Shaping a nanobody to an exposed strand and its neighbouring helix

An exposed strand offers backbone groups that need hydrogen-bond partners, while the side chains around it can ask for quite different chemistry. The site considered here, on a bacterial dinitrogenase iron-molybdenum cofactor biosynthesis domain-containing protein, mixes glutamates and lysines with hydrophobic residues across strands, loops and a helix. A binder has to cover the nonpolar surface without stranding charges away from water. Nothing here is measured: all structures and outcomes are computed predictions.

The target sequence is: MKIAVPVKEKSLTSEVDDRFARAAFIAIYDIENETVEFLENEAIQAHGAGPKMVEALSKKGTNILIAKSVGQNAFTAINQTGIKVYLAKDGTAEENIKSVIEGTATELKEPRPSSH

The starting binder, a nanobody of 126 residues, is: QVQLVESGGGLVQPGGSLRLSCAASGSISTFNSMGWYRQAPGKQRELVAHITRFGITNYADSVKGRFTISRDNAKNTVYLQMNSLKPEDTAVYYCNERRLVDPSPDSNIEGREDSWGQGTQVTVSS

The predicted pose of the binder on its target:
Amino acid sequence: MKIAVPVKEKSLTSEVDDRFARAAFIAIYDIENETVEFLENEAIQAHGAGPKMVEALSKKGTNILIAKSVGQNAFTAINQTGIKVYLAKDGTAEENIKSVIEGTATELKEPRPSSH
Amino acid sequence: QVQLVESGGGLVQPGGSLRLSCAASGSISTFNSMGWYRQAPGKQRELVAHITRFGITNYADSVKGRFTISRDNAKNTVYLQMNSLKPEDTAVYYCNERRLVDPSPDSNIEGREDSWGQGTQVTVSS
Repeated sequence: MKIAVPVKEKSLTSEVDDRFARAAFIAIYDIENETVEFLENEAIQAHGAGPKMVEALSKKGTNILIAKSVGQNAFTAINQTGIKVYLAKDGTAEENIKSVIEGTATELKEPRPSSH
Repeated sequence: QVQLVESGGGLVQPGGSLRLSCAASGSISTFNSMGWYRQAPGKQRELVAHITRFGITNYADSVKGRFTISRDNAKNTVYLQMNSLKPEDTAVYYCNERRLVDPSPDSNIEGREDSWGQGTQVTVSS
């Protein structure tokens, strides 16, 4: 099972990034193998970034995404891949991954745009 | 740093049981796993059993069904229950902690660091 978390830095101790599609990195933690891989977002684009990132996560075999916000287009793409989304809490990627594994995180069942 | 202290080794007859314990202290990583390795004289150290922080286990084929690994995260302690012991199980048993570390700047793949205990002797003999 693989869990993805947008992060501000290439580190599991990084804070979760507020935006899924615009994070500099996505950490992908593999529970069974005890590995983490970081996807770099070298080409942050205003248009279409969310669905492209969902495609990349799907190609990596991601099962779960932890995010503070997910836009409508990204959420539509997520539903098509079967990736489950959990609402991120303030804190580190590690803390949020632990919450999902322990069952204390809340599943996100509809889009949650960035705060406005 | 992590310090690892093993206990529970000893001499036992074939078919007997032992329970090994390993207590970890110091800076404990959130993403760690713990395990037991063993080394017989003149042989390479080999994995016996491994358990992730989230309770996922892996066993060497030679010990499956006889040995059980468990951990107590509140005590930072890992246990190895060894049943139906055989002379072939005679070795020094080492506690291991493995932790993920940040990748190097030129990599997007995590690093790994190991800490080892001093070892505890298990001897299975008539």

Numbering runs sequentially along each chain and follows no antibody scheme. Residues belong to the binder unless marked as the target's.

In the starting model, F31 of CDR1 lies against target L12, Y29, E94 and I97, while S33 and H50 hydrogen-bond to target E34. F54 of CDR2 rests on target Y29 and I101. CDR3 runs alongside a target strand, pairing the backbones of N108 and E110 with those of target F38 and V36. Each candidate is made from the best design so far and compared with it.

If the replacements S33->F/R112->W are made, binding to the target is likely to be poorer. The hydroxyl of S33 bonds to target E34, and R112 bonds to the backbone of target N33 and E34. With the aromatic residues in place, the candidate has no reliable pose, so its contacts are unknown. Phenylalanine plausibly crowds the target carboxylate and deprives it of a partner, but the effects of the two replacements cannot be separated. The starting design stays.

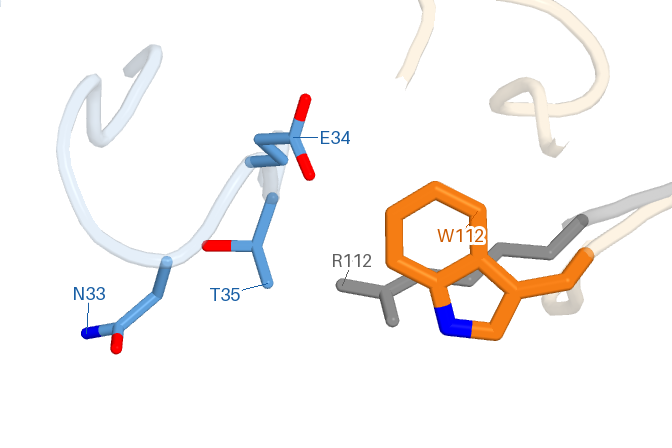
R112->W is laid onto the earlier design's pose beside target N33, E34 and T35, with the old side chain gray, the new one orange and target residues blue. Each close-up shows one of several predicted models, with close polar atoms joined by dashes; a bond that most other predictions lack is treated as absent in the text.

The binder with D102->E/S104->D is predicted to underperform the starting design. In CDR3, D102 lies against target S11 and hydrogen-bonds to it, whereas S104 only grazes target K10. The candidate cannot be placed with confidence. Glutamate keeps the charge but adds a methylene, which may spoil the reach to the serine, and the extra aspartate may be unwelcome on an acidic target. Neither replacement is kept.

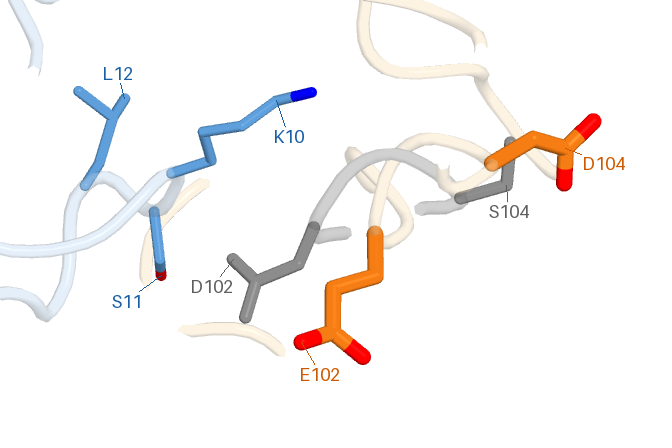
D102->E/S104->D is shown with target K10, S11 and L12.

The replacement E110->R is classed as affinity-reducing in the prediction. Besides pairing with the target strand, E110 lies on target T35 and V36 and bonds through its side chain to the latter's backbone. The arginine form yields no dependable structure. A positive charge might seem suited to a strand bearing glutamates, but perhaps so long a side chain fits poorly where the backbones meet. The starting design again stands.

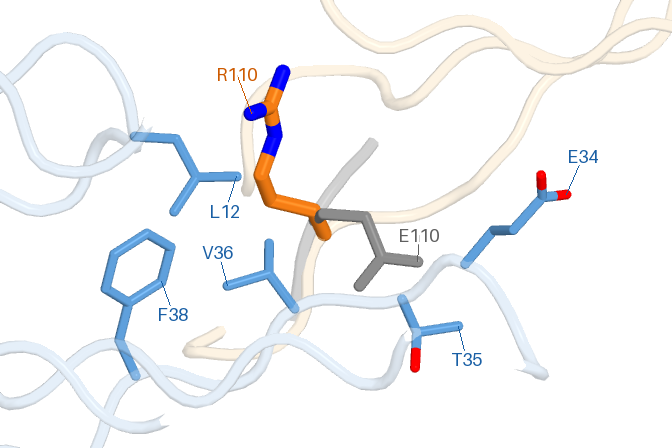
E110->R is shown among target L12, T35, V36 and F38.

The E110->T variant is expected to bind the target far more tightly than the starting design. Threonine preserves both the backbone pairing with target V36 and the side-chain bond to that backbone, and it now rests on target L12 and V36, leaving target T35. Elsewhere, L100 picks up target T35 and D102 gains a bond to the backbone of target L12. N108 gives up its packing against target F38 and E40, along with its hydrogen bond to the latter.

Threonine is short, uncharged and branched at the beta carbon, a shape that favors extended backbones. It probably supports the strand pairing while sparing the cost of holding a carboxylate near hydrophobic residues. This candidate becomes the best design so far.

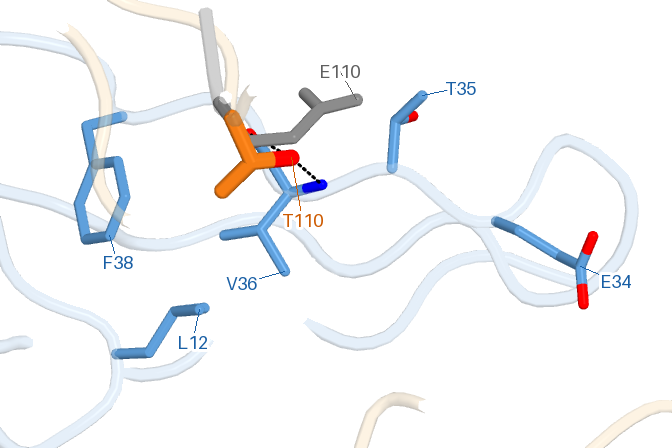
E110->T is shown among target L12, T35, V36 and F38.

Against the target, the T30->V/P103->Y form is predicted to perform far worse than the best design so far. In that design, T30 of CDR1 bonds to target E94 through both backbone and side chain, and P103 sits against target K10 and F38. No trustworthy pose emerges for the candidate. Valine has the shape of threonine without its hydroxyl, and tyrosine puts a large ring where proline restrains the loop. Either could be responsible, and both are dropped.

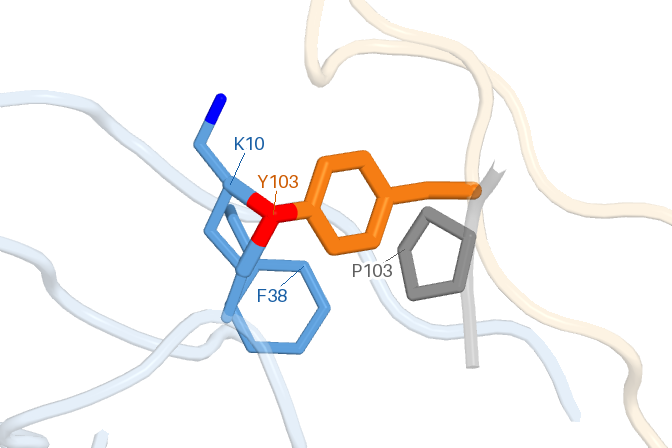
P103->Y is shown beside target K10 and F38.

If R53->Y/S104->P is introduced, predicted binding is comparable to that of the best design so far. R53 of CDR2 sits near the like charge of target K98, and tyrosine removes that pairing while making only slight contact with the lysine. Proline at 104 skims target K10, as serine does. N108 regains packing on target F38, but F31 loses target L12. These changes may cancel, or each may matter little. The candidate is not carried forward.

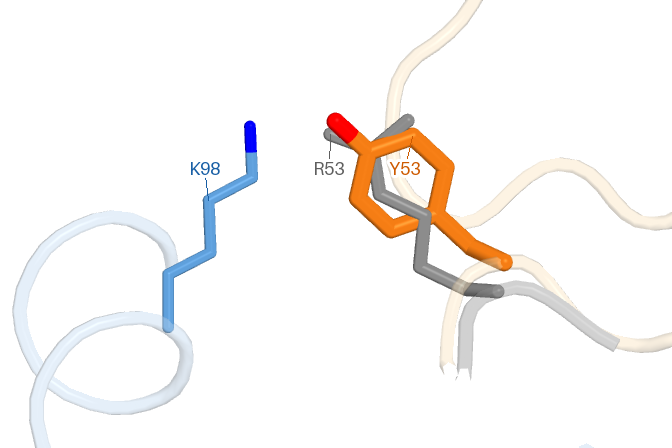
R53->Y is shown beside target K98.

The binder with F54->D/D102->W is expected to fall far short of the best design so far. F54 covers target Y29, I31 and I101, and D102 bonds to target S11 and the backbone of target L12. The candidate's placement is too uncertain to give new contacts. Aspartate would bring charge to a hydrophobic patch, and tryptophan would bring bulk to a polar contact, so both are plausible causes. Neither is retained.

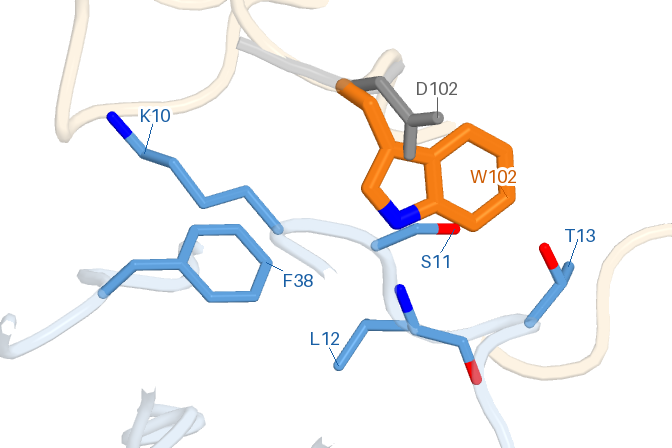
D102->W is shown with target K10, S11, L12, T13 and F38.

For R112->S, the computed verdict is affinity-neutral. The arginine bonds to the backbone of target N33, whereas serine makes no lasting contact with the target, and I109 gains contact with target T35. The arginine's bond therefore seems dispensable, perhaps because water serves that backbone equally well. With no gain, R112 stays.

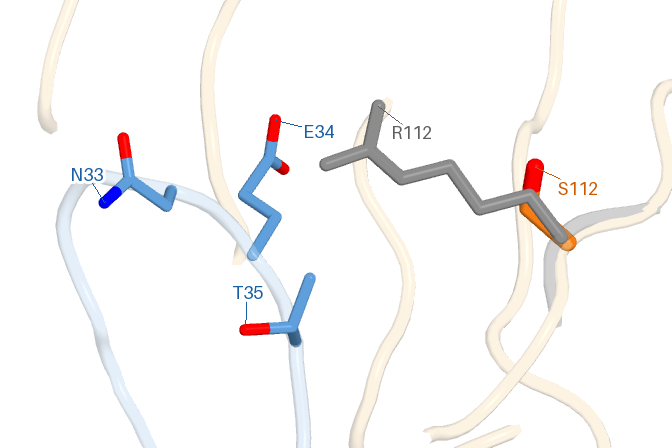
R112->S is shown near target N33, E34 and T35.

The I56->A/T110->Y variant is predicted to bind much less tightly than the best design so far. Alanine gives up only the faint contact of I56 with target I31. Tyrosine keeps the backbone pairing, lies on target V36 and F38, and bonds to the backbone of target L12, but it loses threonine's packing on that leucine and its side-chain bond to target V36. Meanwhile, L100 leaves target E34 and T35, and D102 loses its bond to target L12. The ring seems to make contacts at its neighbours' expense, although the alanine may contribute to the loss. Both replacements are discarded.

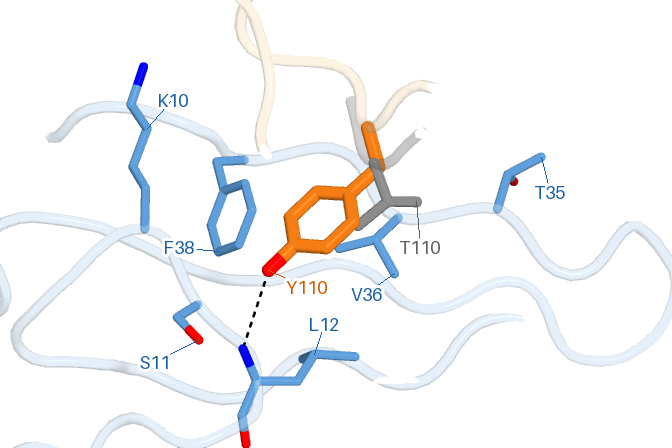
T110->Y is shown with target K10, S11, L12, T35, V36 and F38.

Against the target, the modelled P103->D form performs far worse than the best design so far. Proline lies against target K10 and F38, and the aspartate form finds no convincing pose. A salt bridge to the lysine is conceivable, but a carboxylate is a poor partner for a phenyl ring. The likely inference is that proline's nonpolar surface, its rigidity or both matter here, and P103 remains.

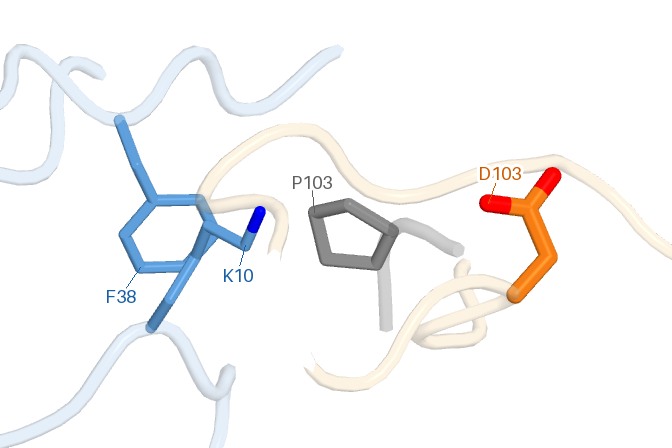
P103->D is laid onto the earlier design's pose beside target K10 and F38.

If F31->H/L100->F is made, binding is expected to be much poorer. F31 spans target L12, Y29, E94 and I97, linking loop, strand and helix, and L100 lies over target E34 and T35. How the candidate would dock is unresolved. Histidine is smaller and more polar than phenylalanine and may fill this largely hydrophobic patch badly, while a rigid ring at 100 may crowd the strand. Neither effect is isolated, and neither replacement is kept.

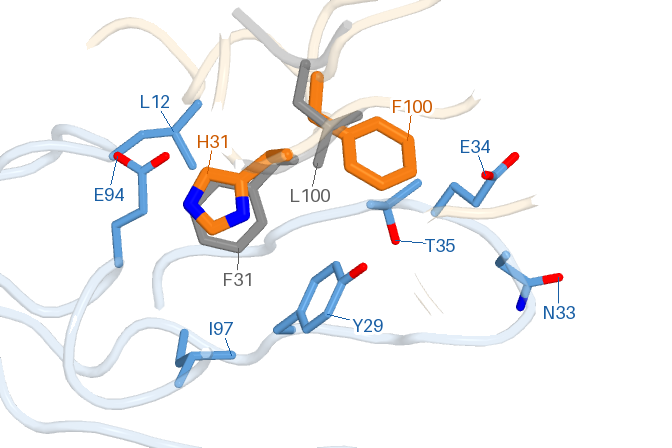
F31->H/L100->F is laid onto the earlier design's pose with target L12, Y29, E34, T35, E94 and I97.

The binder with S104->P is predicted to match the best design so far. Either residue only brushes target K10, and the other contacts are unchanged. The loop apparently tolerates proline here without profiting from it. This also suggests that R53->Y has little effect of its own in the earlier pairing. S104 is retained.

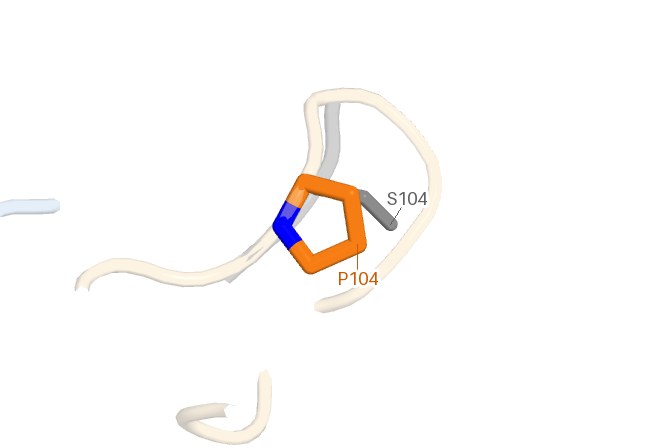
S104->P is shown with no target residue close enough to be drawn.

The pair T52->S/F54->V rates as affinity-enhancing in the prediction. Both CDR2 side chains shrink. Serine only grazes target E34, on which threonine rests, and valine keeps target I31 while giving up target Y29 and I101. The gains lie elsewhere: R53 leaves the like charge of target K98 and forms a salt bridge with target E102, F31 reaches target V36, and I109 meets target T35. Less bulk may let the neighbouring residues settle more favorably, though neither replacement can be credited alone. Both join E110->T in the new best design so far.

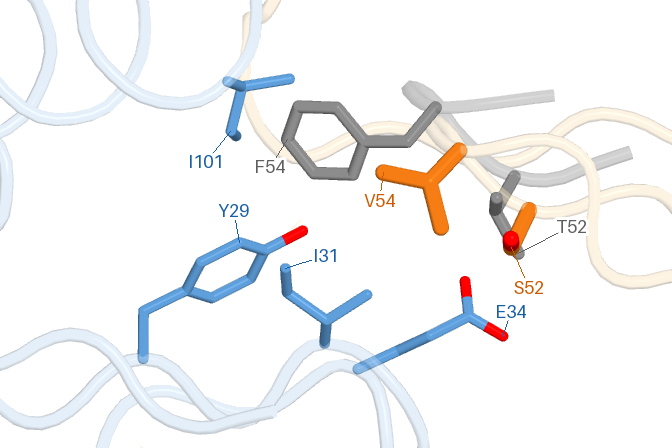
T52->S/F54->V is shown with target Y29, I31, E34 and I101.

The T110->L variant should, by prediction, bind far less tightly than the best design so far. Leucine keeps the backbone pairing and the contacts with target L12 and V36, and even adds target F38, but it has no hydroxyl to bond to the strand. S52 gains packing on target E34, and N108 on target F38. However, S33 and H50 lose their bonds to target E34, F31 loses target V36, and R53 is again near target K98. The larger side chain probably shifts the binder enough to disturb distant polar contacts. T110 stays.

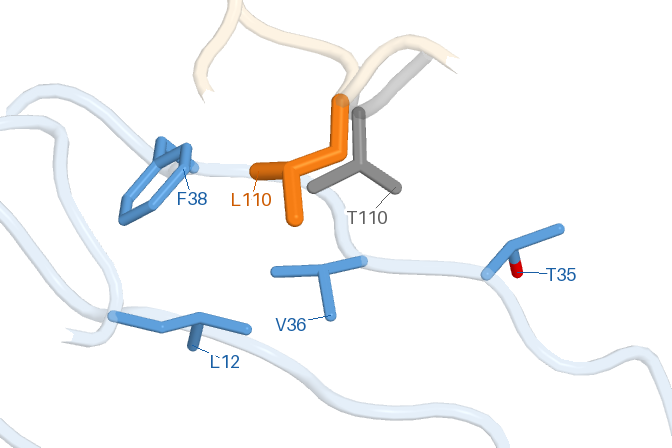
T110->L is shown among target L12, T35, V36 and F38.

Against the target, the F31->N/T110->Y form is computed to perform far worse than the best design so far. F31 now contacts target L12, Y29, V36, E94 and I97, sharing the leucine and valine with T110. The candidate has no credible bound arrangement. Asparagine probably leaves the hydrophobic patch poorly covered, and tyrosine may again be too large beside the strand, but their shares of the loss are unknown. Neither is adopted.

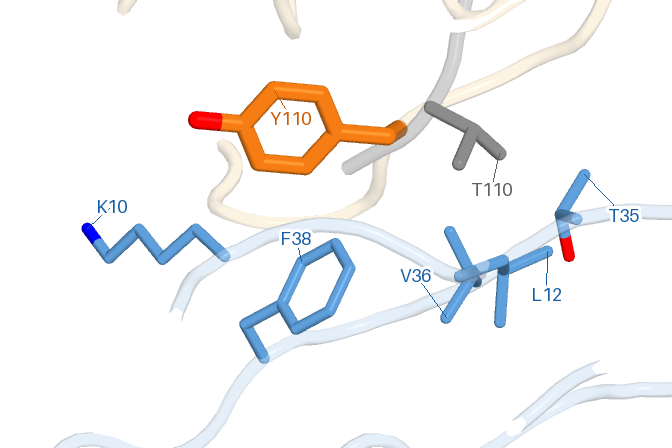
T110->Y is shown with target K10, L12, T35, V36 and F38.

The best design overall carries T52->S/F54->V/E110->T. It is predicted to bind far better than the starting nanobody, with moderate confidence in its modelled interface.

Its sequence is: QVQLVESGGGLVQPGGSLRLSCAASGSISTFNSMGWYRQAPGKQRELVAHISRVGITNYADSVKGRFTISRDNAKNTVYLQMNSLKPEDTAVYYCNERRLVDPSPDSNITGREDSWGQGTQVTVSS

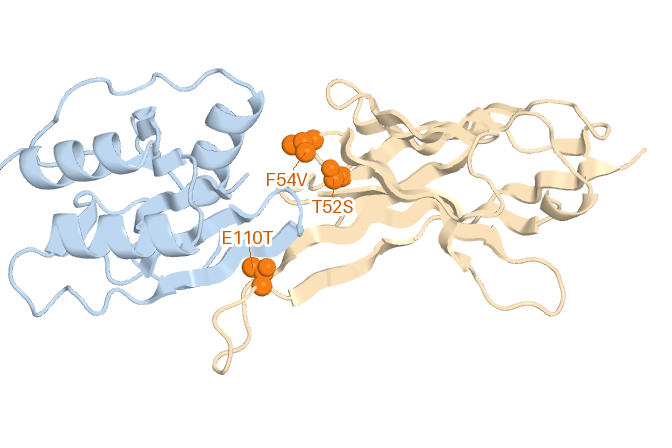
The whole final complex is shown with the target pale blue, the binder pale orange and the side chains that differ from the start as orange spheres.

For this target, the predictions favor a CDR3 that pairs its backbone with target V36 and F38 and carries a small, uncharged, hydrogen-bonding residue at 110. Threonine does much better there than glutamate or leucine, and candidates with arginine or tyrosine fare poorly. They also favor proline at 103 against target K10 and F38, and the compact pair S52 and V54, which accompanies a salt bridge from R53 to target E102.

On the weaker evidence of paired replacements, they favor keeping a hydrophobic ring at 31, hydroxyls at 30 and 33 for target E94 and E34, leucine at 100, and aspartate at 102 for target S11 and L12. Proline at 104 and serine at 112 are tolerated without benefit. The predictions argue against adding a charge merely because an opposite one is nearby, and against bulk that gains local contact at the cost of hydrogen bonds elsewhere in the interface.